The surface that the binder covered on its target, a Bro-N domain-containing protein, ran from a patch of loop and strands across several helices, mixing greasy side chains with polar and charged ones. The binder was a helical miniprotein of 84 residues. Every structure and binding verdict here came from computation, not experiment.

Target sequence: MSDELAKIAIFQQKEIRKQLYGGEWWFVINDVVAALTDSNDPAQYLKRLRSRDDELADLFDKPVEKGAVQIVPPLALSFDTPGGKQKLLSWNTEGIFRLIQSIPSKKAEPFKRWLAKVGYKRKMEEIA

Starting binder: SLEELMEELEDYLLEKLDRVAAKFDSEEGKEVMKVVREWIKAFFKVIGIIFSQATEEEYEGELEKFINYVEREIEKFDALAEAQ

The predicted pose of the binder on its target:
Amino acid sequence: MSDELAKIAIFQQKEIRKQLYGGEWWFVINDVVAALTDSNDPAQYLKRLRSRDDELADLFDKPVEKGAVQIVPPLALSFDTPGGKQKLLSWNTEGIFRLIQSIPSKKAEPFKRWLAKVGYKRKMEEIA
Amino acid sequence: SLEELMEELEDYLLEKLDRVAAKFDSEEGKEVMKVVREWIKAFFKVIGIIFSQATEEEYEGELEKFINYVEREIEKFDALAEAQ
């Protein structure tokens, strides 16, 4: 039962690298993308996500407040790799969750259109 | 156990989402809810990998952060449904 989930790492070769930074866990973004998409090129996949998800792209540049939670930009943190220490783009828990929301981004277009529609309707009612 | 807790949390969040989804009449709203459902499932896939690599004690606070984030997002959709 849980063996399947833990062995989802059947996924077996898949590992999400992580480290403590500033008192919280930070996870390597490309490892998350690889785990969710089976992509052989997670960096290119992420680039595509950022090109079609403007909110995600903005989060890479500046802190964004979402209610009581602030999502801070990713950081390049040092990890040991077979080629030596490398800086790998990492995100804390809140950032990783936002990234996960973007991964089925083609299916998110109805969501984006719908939010814009509801936001526009509320604005028109406010003016009227 | 942690696995049972995660299943219960996933079921709880999906049930909460399904109740919110039932409030949307439009085809666009229904498609959005399908996407959000996929987000929740993907979320639990990721945390399953993370927790398989670490002790429960190391990630208890992080799990709570993820769950609270998802719950807040569902509440935003609930507010949108009430406003439609």
């Amino acid at each position: 039962m849980s063996d399947e989930l833990a062995k989802i790492a059947i996924f077996q070769q898949k590992e999400i690298r992580k480290q403590l930074y500033g008192g919280e866990w930070w996870f390597v973004i490309n490892d998350v993308v690889a785990a969710l998409t089976d992509s052989n090129d997670p960096a290119q996949y992420l680039k595509r996500l950022r090109s079609r998800d403007d909110e995600l792209a903005d989060l890479f540049d500046k802190p964004v407040e979402k209610g009581a939670v602030q999502i801070v930009p990713p950081l390049a943190l040092s990890f040991d790799t077979p080629g030596g220490k490398q800086k790998l783009l990492s995100w804390n828990t809140e950032g990783i969750f936002r990234l996960i929301q973007s991964i089925p981004s083609k299916k998110a277009e109805p969501f984006k259109r719908w939010l814009a529609k509801v936001g526009y309707k509320r604005k028109m009612e406010e003016i009227a | 156990s942690l696995e049972e807790l995660m299943e219960e949390l996933e079921d709880y969040l999906l049930e909460k989402l399904d109740r919110v989804a039932a409030k949307f009449d439009s085809e666009e709203g229904k498609e959005v809810m399908k996407v959000v459902r996929e987000w929740i499932k993907a979320f639990f896939k990721v945390i399953g990998i993370i927790f398989s690599q670490a002790t429960e004690e190391e990630y208890e606070g992080e799990l709570e952060k993820f769950i609270n984030y998802v719950e807040r997002e569902i509440e935003k959709f609930d507010a949108l449904a009430e406003a439609q």

Each round modified the best design so far, called the parent. Edited residues belong to the binder, and the partners they touched belong to the target.

The first round put methionine in place of both Ala42 and Gln53, and aspartate in place of Glu73. Ala42 had grazed Leu36 and Ile100, while the other two brushed Glu15 and Gln101, respectively. Built into the parent, these edits greatly loosened predicted binding. No reliable pose emerged, leaving the cause unclear.

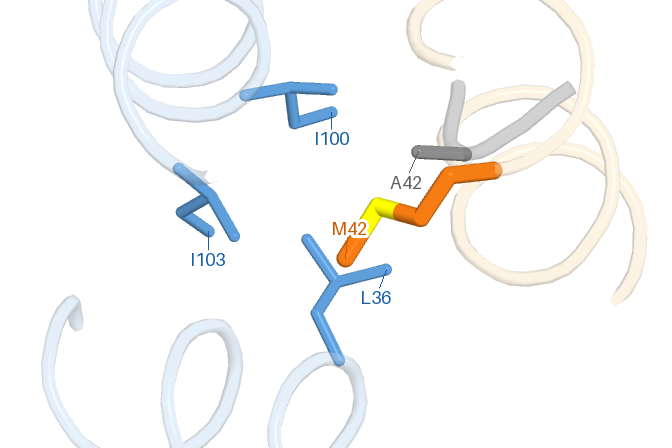
Methionine in place of Ala42, overlaid on the parent's pose near target Leu36, Ile100 and Ile103, with the old side chain gray, the new orange and the target blue. Dashes in these pictures mark polar contacts in a single prediction; the description keeps to bonds found in a majority of the models.

Next came glutamine in place of Trp39, whose ring rested on Gln101 and Pro104. The computed verdict was worse, and the binder could not be placed with confidence. In this parent, the broad ring may have helped seat the second helix.

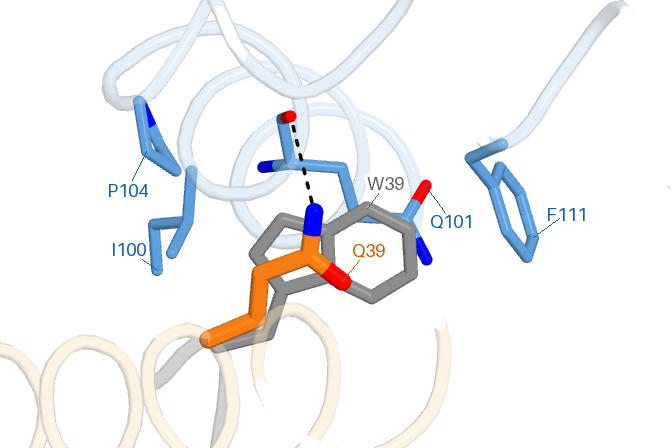
Glutamine in place of Trp39, beside target Ile100, Gln101, Pro104 and Phe111.

Proline in place of Val32 was paired with arginine in place of Ile50. The valine had touched Phe111 and Trp114, the isoleucine Ile16 and Phe27. Our calculations indicated that the pair strongly disfavored complex formation, with no dependable pose. Proline disrupts helices and arginine brings charge to a greasy patch, so either could have been responsible.

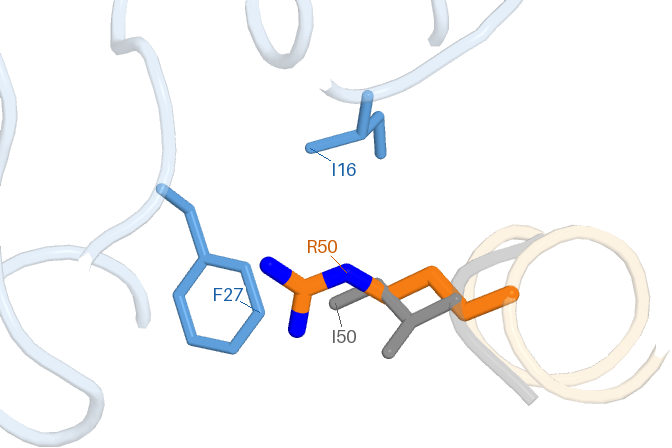
Arginine in place of Ile50, overlaid on the parent's pose near target Ile16 and Phe27.

The fourth round tried alanine in place of Val32, against Phe111 and Trp114, and methionine in place of Ala54, a loop residue without a steady partner. Predicted affinity, it seemed, was higher, and this became the parent. Ala32 kept both aromatic partners, while Met54 reached Lys18 and Trp25. That added packing plausibly helped, though neither edit was tested alone.

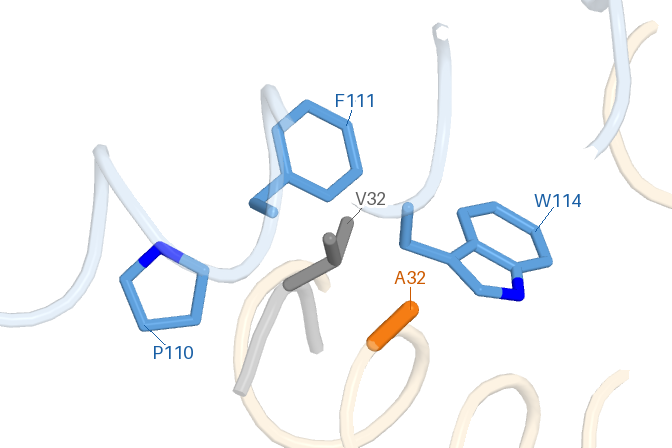
Alanine in place of Val32, facing target Pro110, Phe111 and Trp114.

Histidine in place of Val46, leucine in place of Ile47 and valine in place of Met54 followed. Val46 had contacted Leu36 and Ile100, Ile47 had met Phe97, and Met54 had covered Lys18 and Trp25. Modelled binding was much weakened relative to the parent. No trustworthy pose resulted; burying a polar ring or shortening the loop's reach might have contributed.

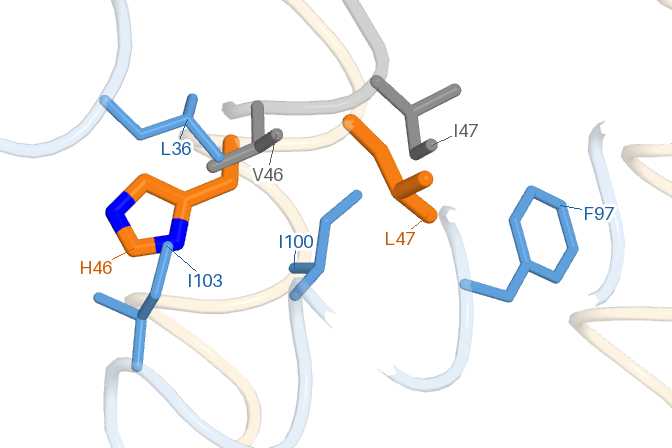
Histidine in place of Val46 and leucine in place of Ile47, near target Leu36, Phe97 and Ile100.

The sixth round tested only methionine in place of Ile47, which leaned on Phe97. Engineered into the parent, it tightened predicted binding considerably and was kept. Met47 touched the same ring, so the contacts hardly explained the gain. Perhaps its flexible, unbranched chain fitted more comfortably.

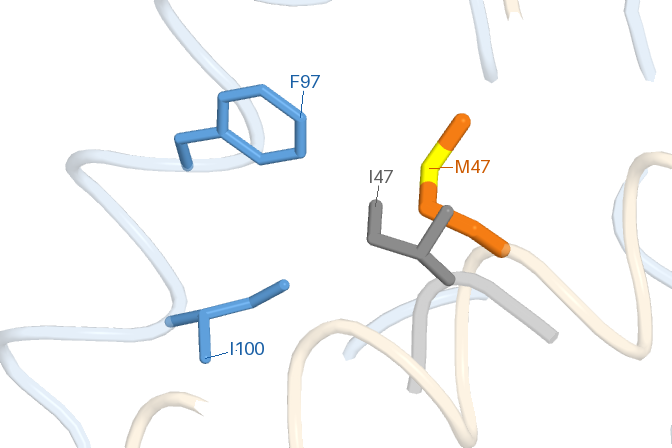
Methionine in place of Ile47, beside target Phe97 and Ile100.

Histidine then went in place of both Val36 and Trp39, with tryptophan in place of Val46. The first two had shared Phe111, Trp39 also touched Gln101, and Val46 nestled among the target's Val32, Leu36 and Ile100. The prediction was far worse. Trp46 kept those neighbors and both histidines met Phe111, but the binder shifted and its Phe43 left Phe97, possibly through crowding at position 46.

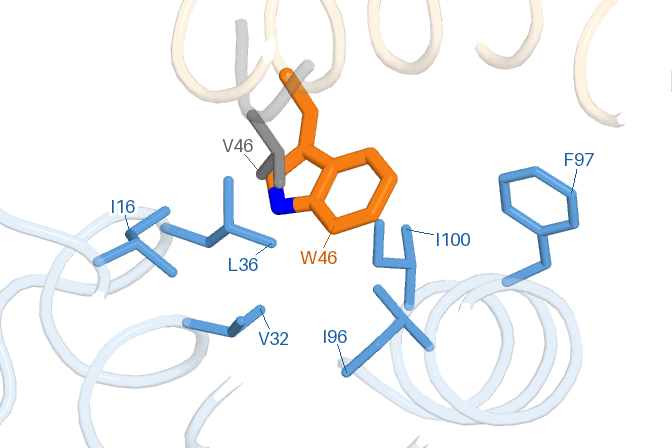
Tryptophan in place of Val46, among target residues including Val32, Leu36 and Ile100.

The eighth round placed tryptophan in place of Ile50, against Ile16 and Phe27. By our calculations, it strongly disfavored the complex. The ring retained both partners and added Ile96, yet was probably too bulky for the site. Touching more residues need not mean fitting better.

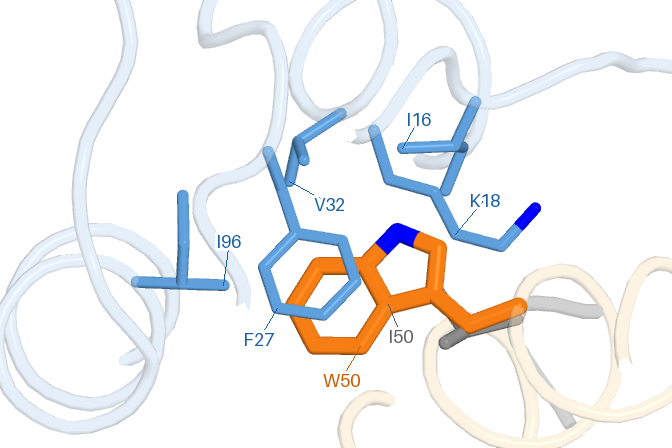
Tryptophan in place of Ile50, near target Ile16, Phe27 and Ile96.

Isoleucine in place of Gly29 came with tyrosine in place of both Phe66 and Ala79. Phe66 had pressed on Phe97, whereas Gly29 only skimmed Trp114, and Ala79 Arg122. The trio appeared to leave computed affinity much lower. Ile29 engaged Trp114 and Tyr79 found Ile127, but Tyr66 scarcely reached Phe97, and binder Ala32 and Val35 lost aromatic partners. Those losses may have outweighed the gains.

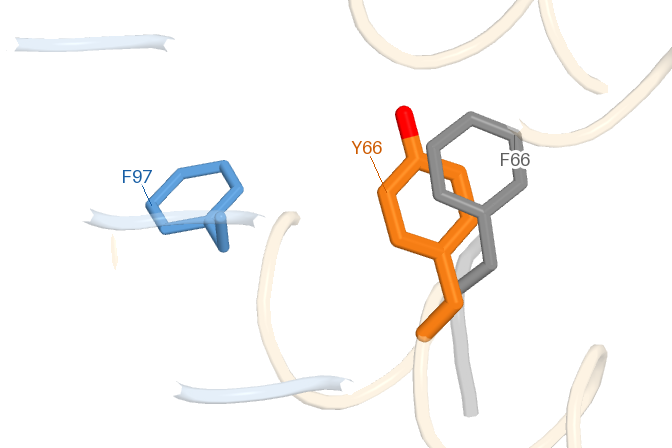
Tyrosine in place of Phe66, next to target Phe97.

The tenth round put alanine in place of Phe43, which spanned Phe97, Ile100 and Gln101. Relative to the parent, predicted binding fell sharply. Alanine made only glancing contact with Ile100, suggesting that the ring had filled a central hydrophobic space that a methyl group could not.

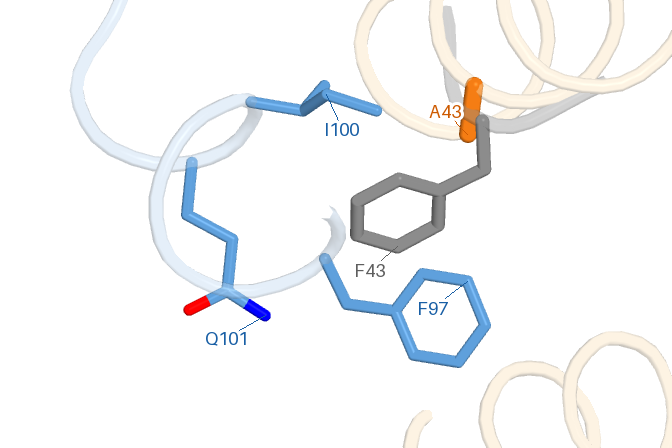
Alanine in place of Phe43, opposite target Phe97, Ile100 and Gln101.

Alanine in place of Gly29, glutamine in place of Trp39 and isoleucine in place of Tyr69 arrived together. Gly29 had grazed Trp114, Trp39 lay on Gln101 and Phe111, and Tyr69 touched Phe97 while hydrogen bonding to Gln101. Introduced into the parent, they tightened modelled binding and were carried forward.

Ala29 now rested on Trp114, Gln39 retained Gln101, and Ile69 covered Thr93, Glu94 and Phe97. Binder Phe43 and Met47 also reached Thr93, the latter leaving Phe97. Since Gln39 alone had fared worse earlier, its effect probably depended on the surrounding residues or was offset by its companions.

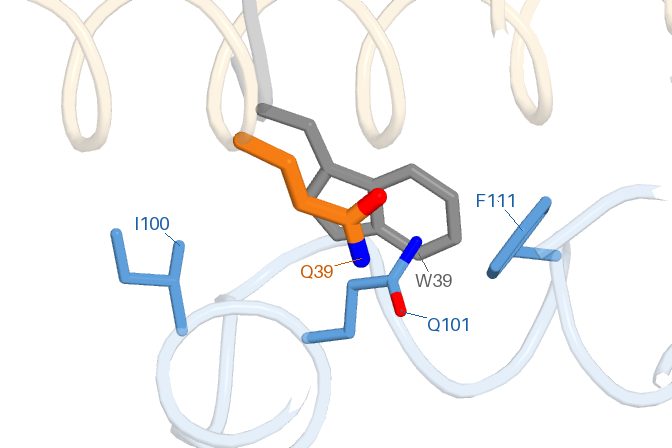
Glutamine in place of Trp39, near target Ile100, Gln101 and Phe111.

The twelfth round tried asparagine in place of Lys65, which formed a salt bridge with Glu24. The computed call was no real difference, so the parent stayed. Asn65 lost the bridge and merely brushed Thr93. The charge pair was apparently worth little, as is common where water competes for both partners.

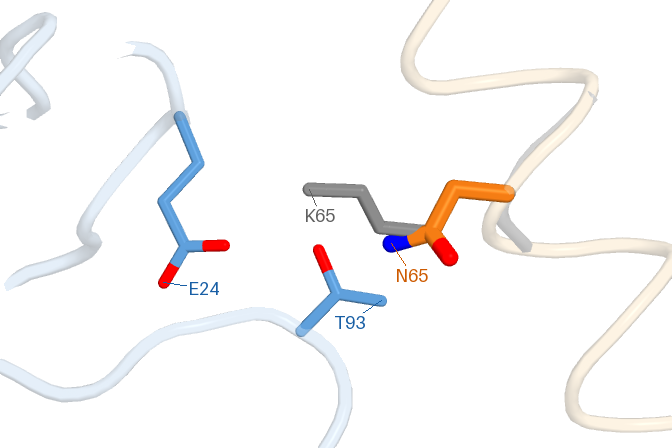
Asparagine in place of Lys65, with target Glu24 and Thr93.

Leucine went in place of both Ala29 and Ile49, alongside tyrosine in place of Ile50. Ala29 had touched Trp114; the isoleucines shared Ile16, with Ile49 also on Gln13 and Ile50 on Lys18 and Phe27. Calculations indicated that this set heavily disfavored association. The pose moved, Leu29 added Phe111, Leu49 traded Gln13 for Lys14, and Tyr50 exchanged Ile16 for Trp25. A large ring at position 50 was again a suspect.

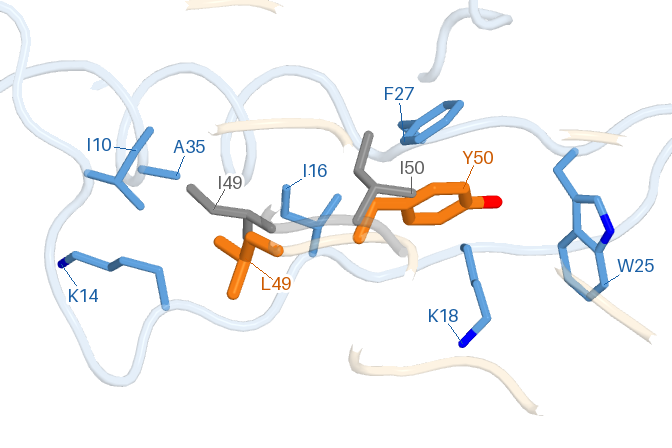
Tyrosine in place of Ile50 and leucine in place of Ile49, near target Lys14, Ile16, Lys18, Trp25 and Phe27.

The next round combined tyrosine in place of Phe24, isoleucine in place of Phe43 and arginine in place of Glu62. Phe24 had met Trp114, Phe43 covered Thr93, Phe97 and Ile100, and Glu62 lay on Trp25 while hydrogen bonding to Thr93. Expected affinity seemed far lower, and no credible pose remained. Losing the Phe43 ring was a plausible cause, as was the charge reversal.

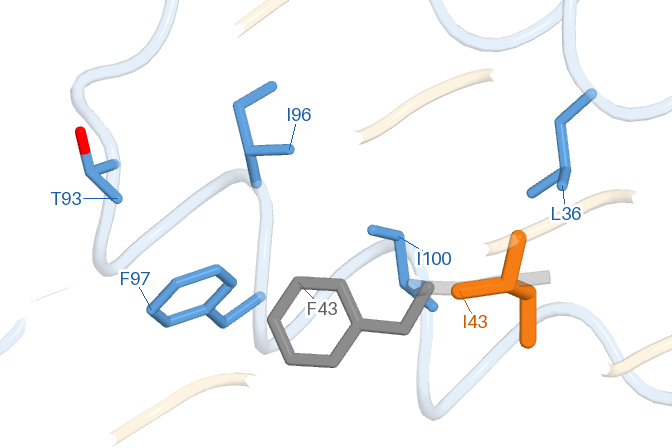
Isoleucine in place of Phe43, facing target Thr93, Phe97 and Ile100.

Glycine in place of Ala29 accompanied glutamine in place of Phe77. Both originals had touched Trp114, and Phe77 also met Phe111. Predicted binding was essentially unchanged from the parent, which was retained. Neither newcomer held a steady contact, but binder Gln39 gained a hydrogen bond to the backbone of Gln101, perhaps compensating.

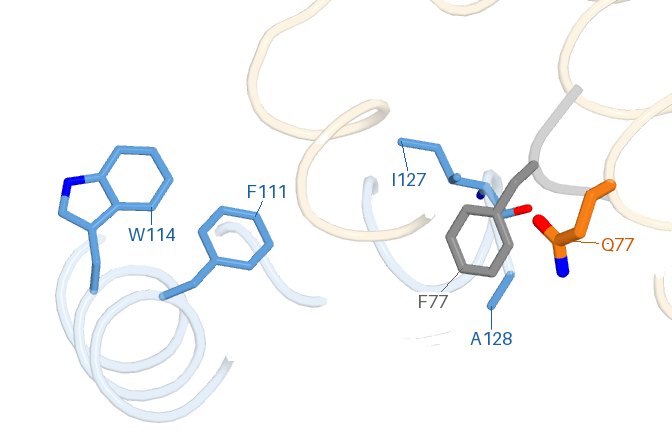
Glutamine in place of Phe77, with target Phe111, Trp114, Ile127 and Ala128.

The sixteenth round put glutamate in place of Gln53, histidine in place of Ile69 and leucine in place of Glu73. Gln53 had hydrogen bonded to Lys18 and the backbone of Lys14 and Ile16. Ile69 had covered Thr93, Glu94 and Phe97, while Glu73 touched Phe97 and bonded to Gln101. Added to the parent, the edits markedly loosened computed binding. Glu53 formed a salt bridge with Lys18, His69 kept only Phe97, and Leu73 just grazed Tyr120. Thinner contact around target Thr93 and Phe97 may have mattered most.

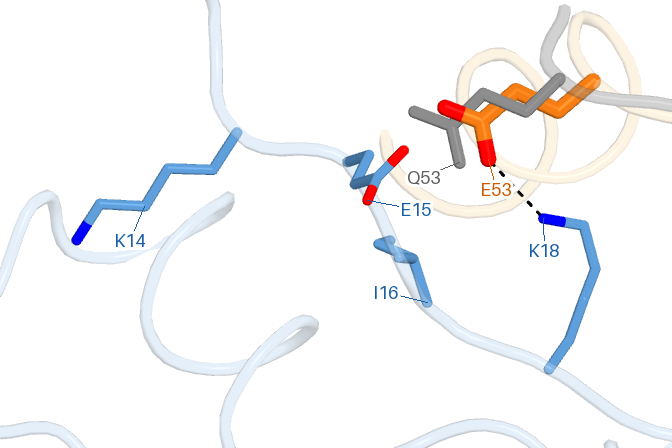
Glutamate in place of Gln53, beside target Lys14, Glu15, Ile16 and Lys18.

Tyrosine in place of Ala29, histidine in place of Gln53 and methionine in place of Glu58 altered residues that met Trp114, the stretch from Lys14 to Lys18, and Trp25, respectively. The modelled verdict was about the same, and the parent stood. Tyr29 had no lasting partner, His53 touched only Glu15, and Met58 preserved both packing and a backbone hydrogen bond with Trp25. The hydrogen bonds of Gln53 thus looked dispensable here.

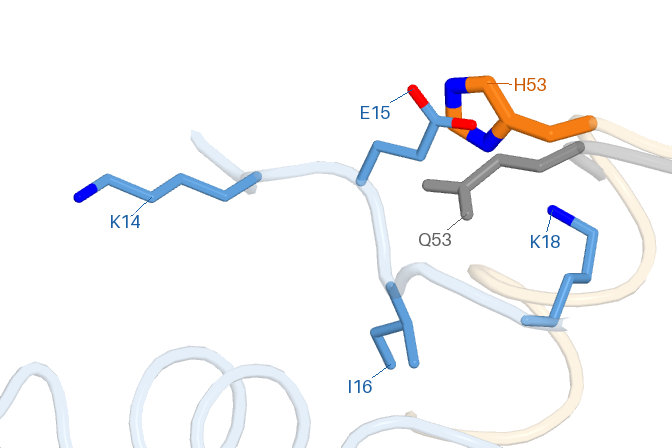
Histidine in place of Gln53, near target Lys14, Glu15, Ile16 and Lys18.

The eighteenth round tested histidine in place of Gln39, which rested against Gln101. Our calculations found it roughly neutral toward complex formation, and it was not adopted. His39 kept the same partner, suggesting that either polar side chain could serve in this setting.

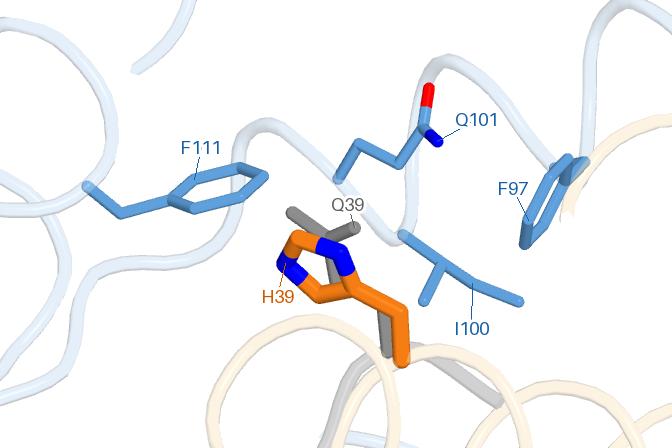
Histidine in place of Gln39, with target Phe97, Ile100, Gln101 and Phe111.

The best design was therefore the parent made in the eleventh round, predicted to bind far better than the start. It carried alanine in place of Gly29 and Val32, glutamine in place of Trp39, methionine in place of Ile47 and Ala54, and isoleucine in place of Tyr69.

Final binder: SLEELMEELEDYLLEKLDRVAAKFDSEEAKEAMKVVREQIKAFFKVMGIIFSQMTEEEYEGELEKFINIVEREIEKFDALAEAQ

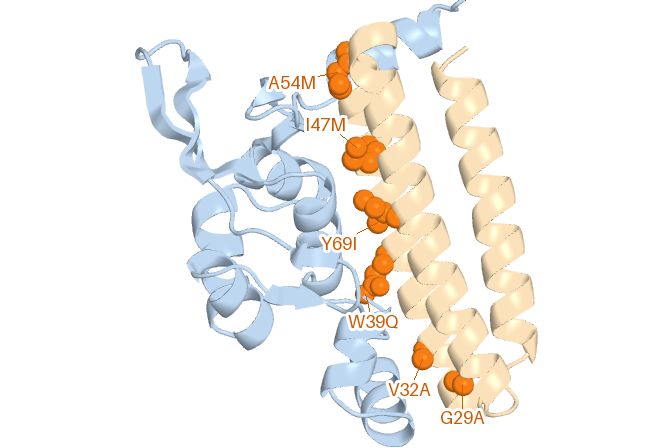
The final complex, with the target pale blue, the binder pale orange and side chains that differ from the start as orange spheres.

For this target, the predictions favored hydrophobic side chains of well-matched size. Single edits made the clearest case: a phenylalanine ring at binder position 43 against target Phe97 and Ile100, flexible methionine at 47, and isoleucine rather than a bulky ring at 50, against Ile16 and Phe27. Combined edits, less decisively, supported compact valine at 46, small alanine at 32 facing Phe111 and Trp114, methionine at 54 reaching Trp25, and phenylalanine at 66 with isoleucine at 69 near Phe97.

The models were more forgiving at binder positions 29, 53, 58, 65 and 77, and at 39 once the other retained edits were present. They argued against shrinking Phe43 or enlarging Ile50, and against combinations that put proline in the second helix or brought bulk, polarity or charge to positions 46 and 50.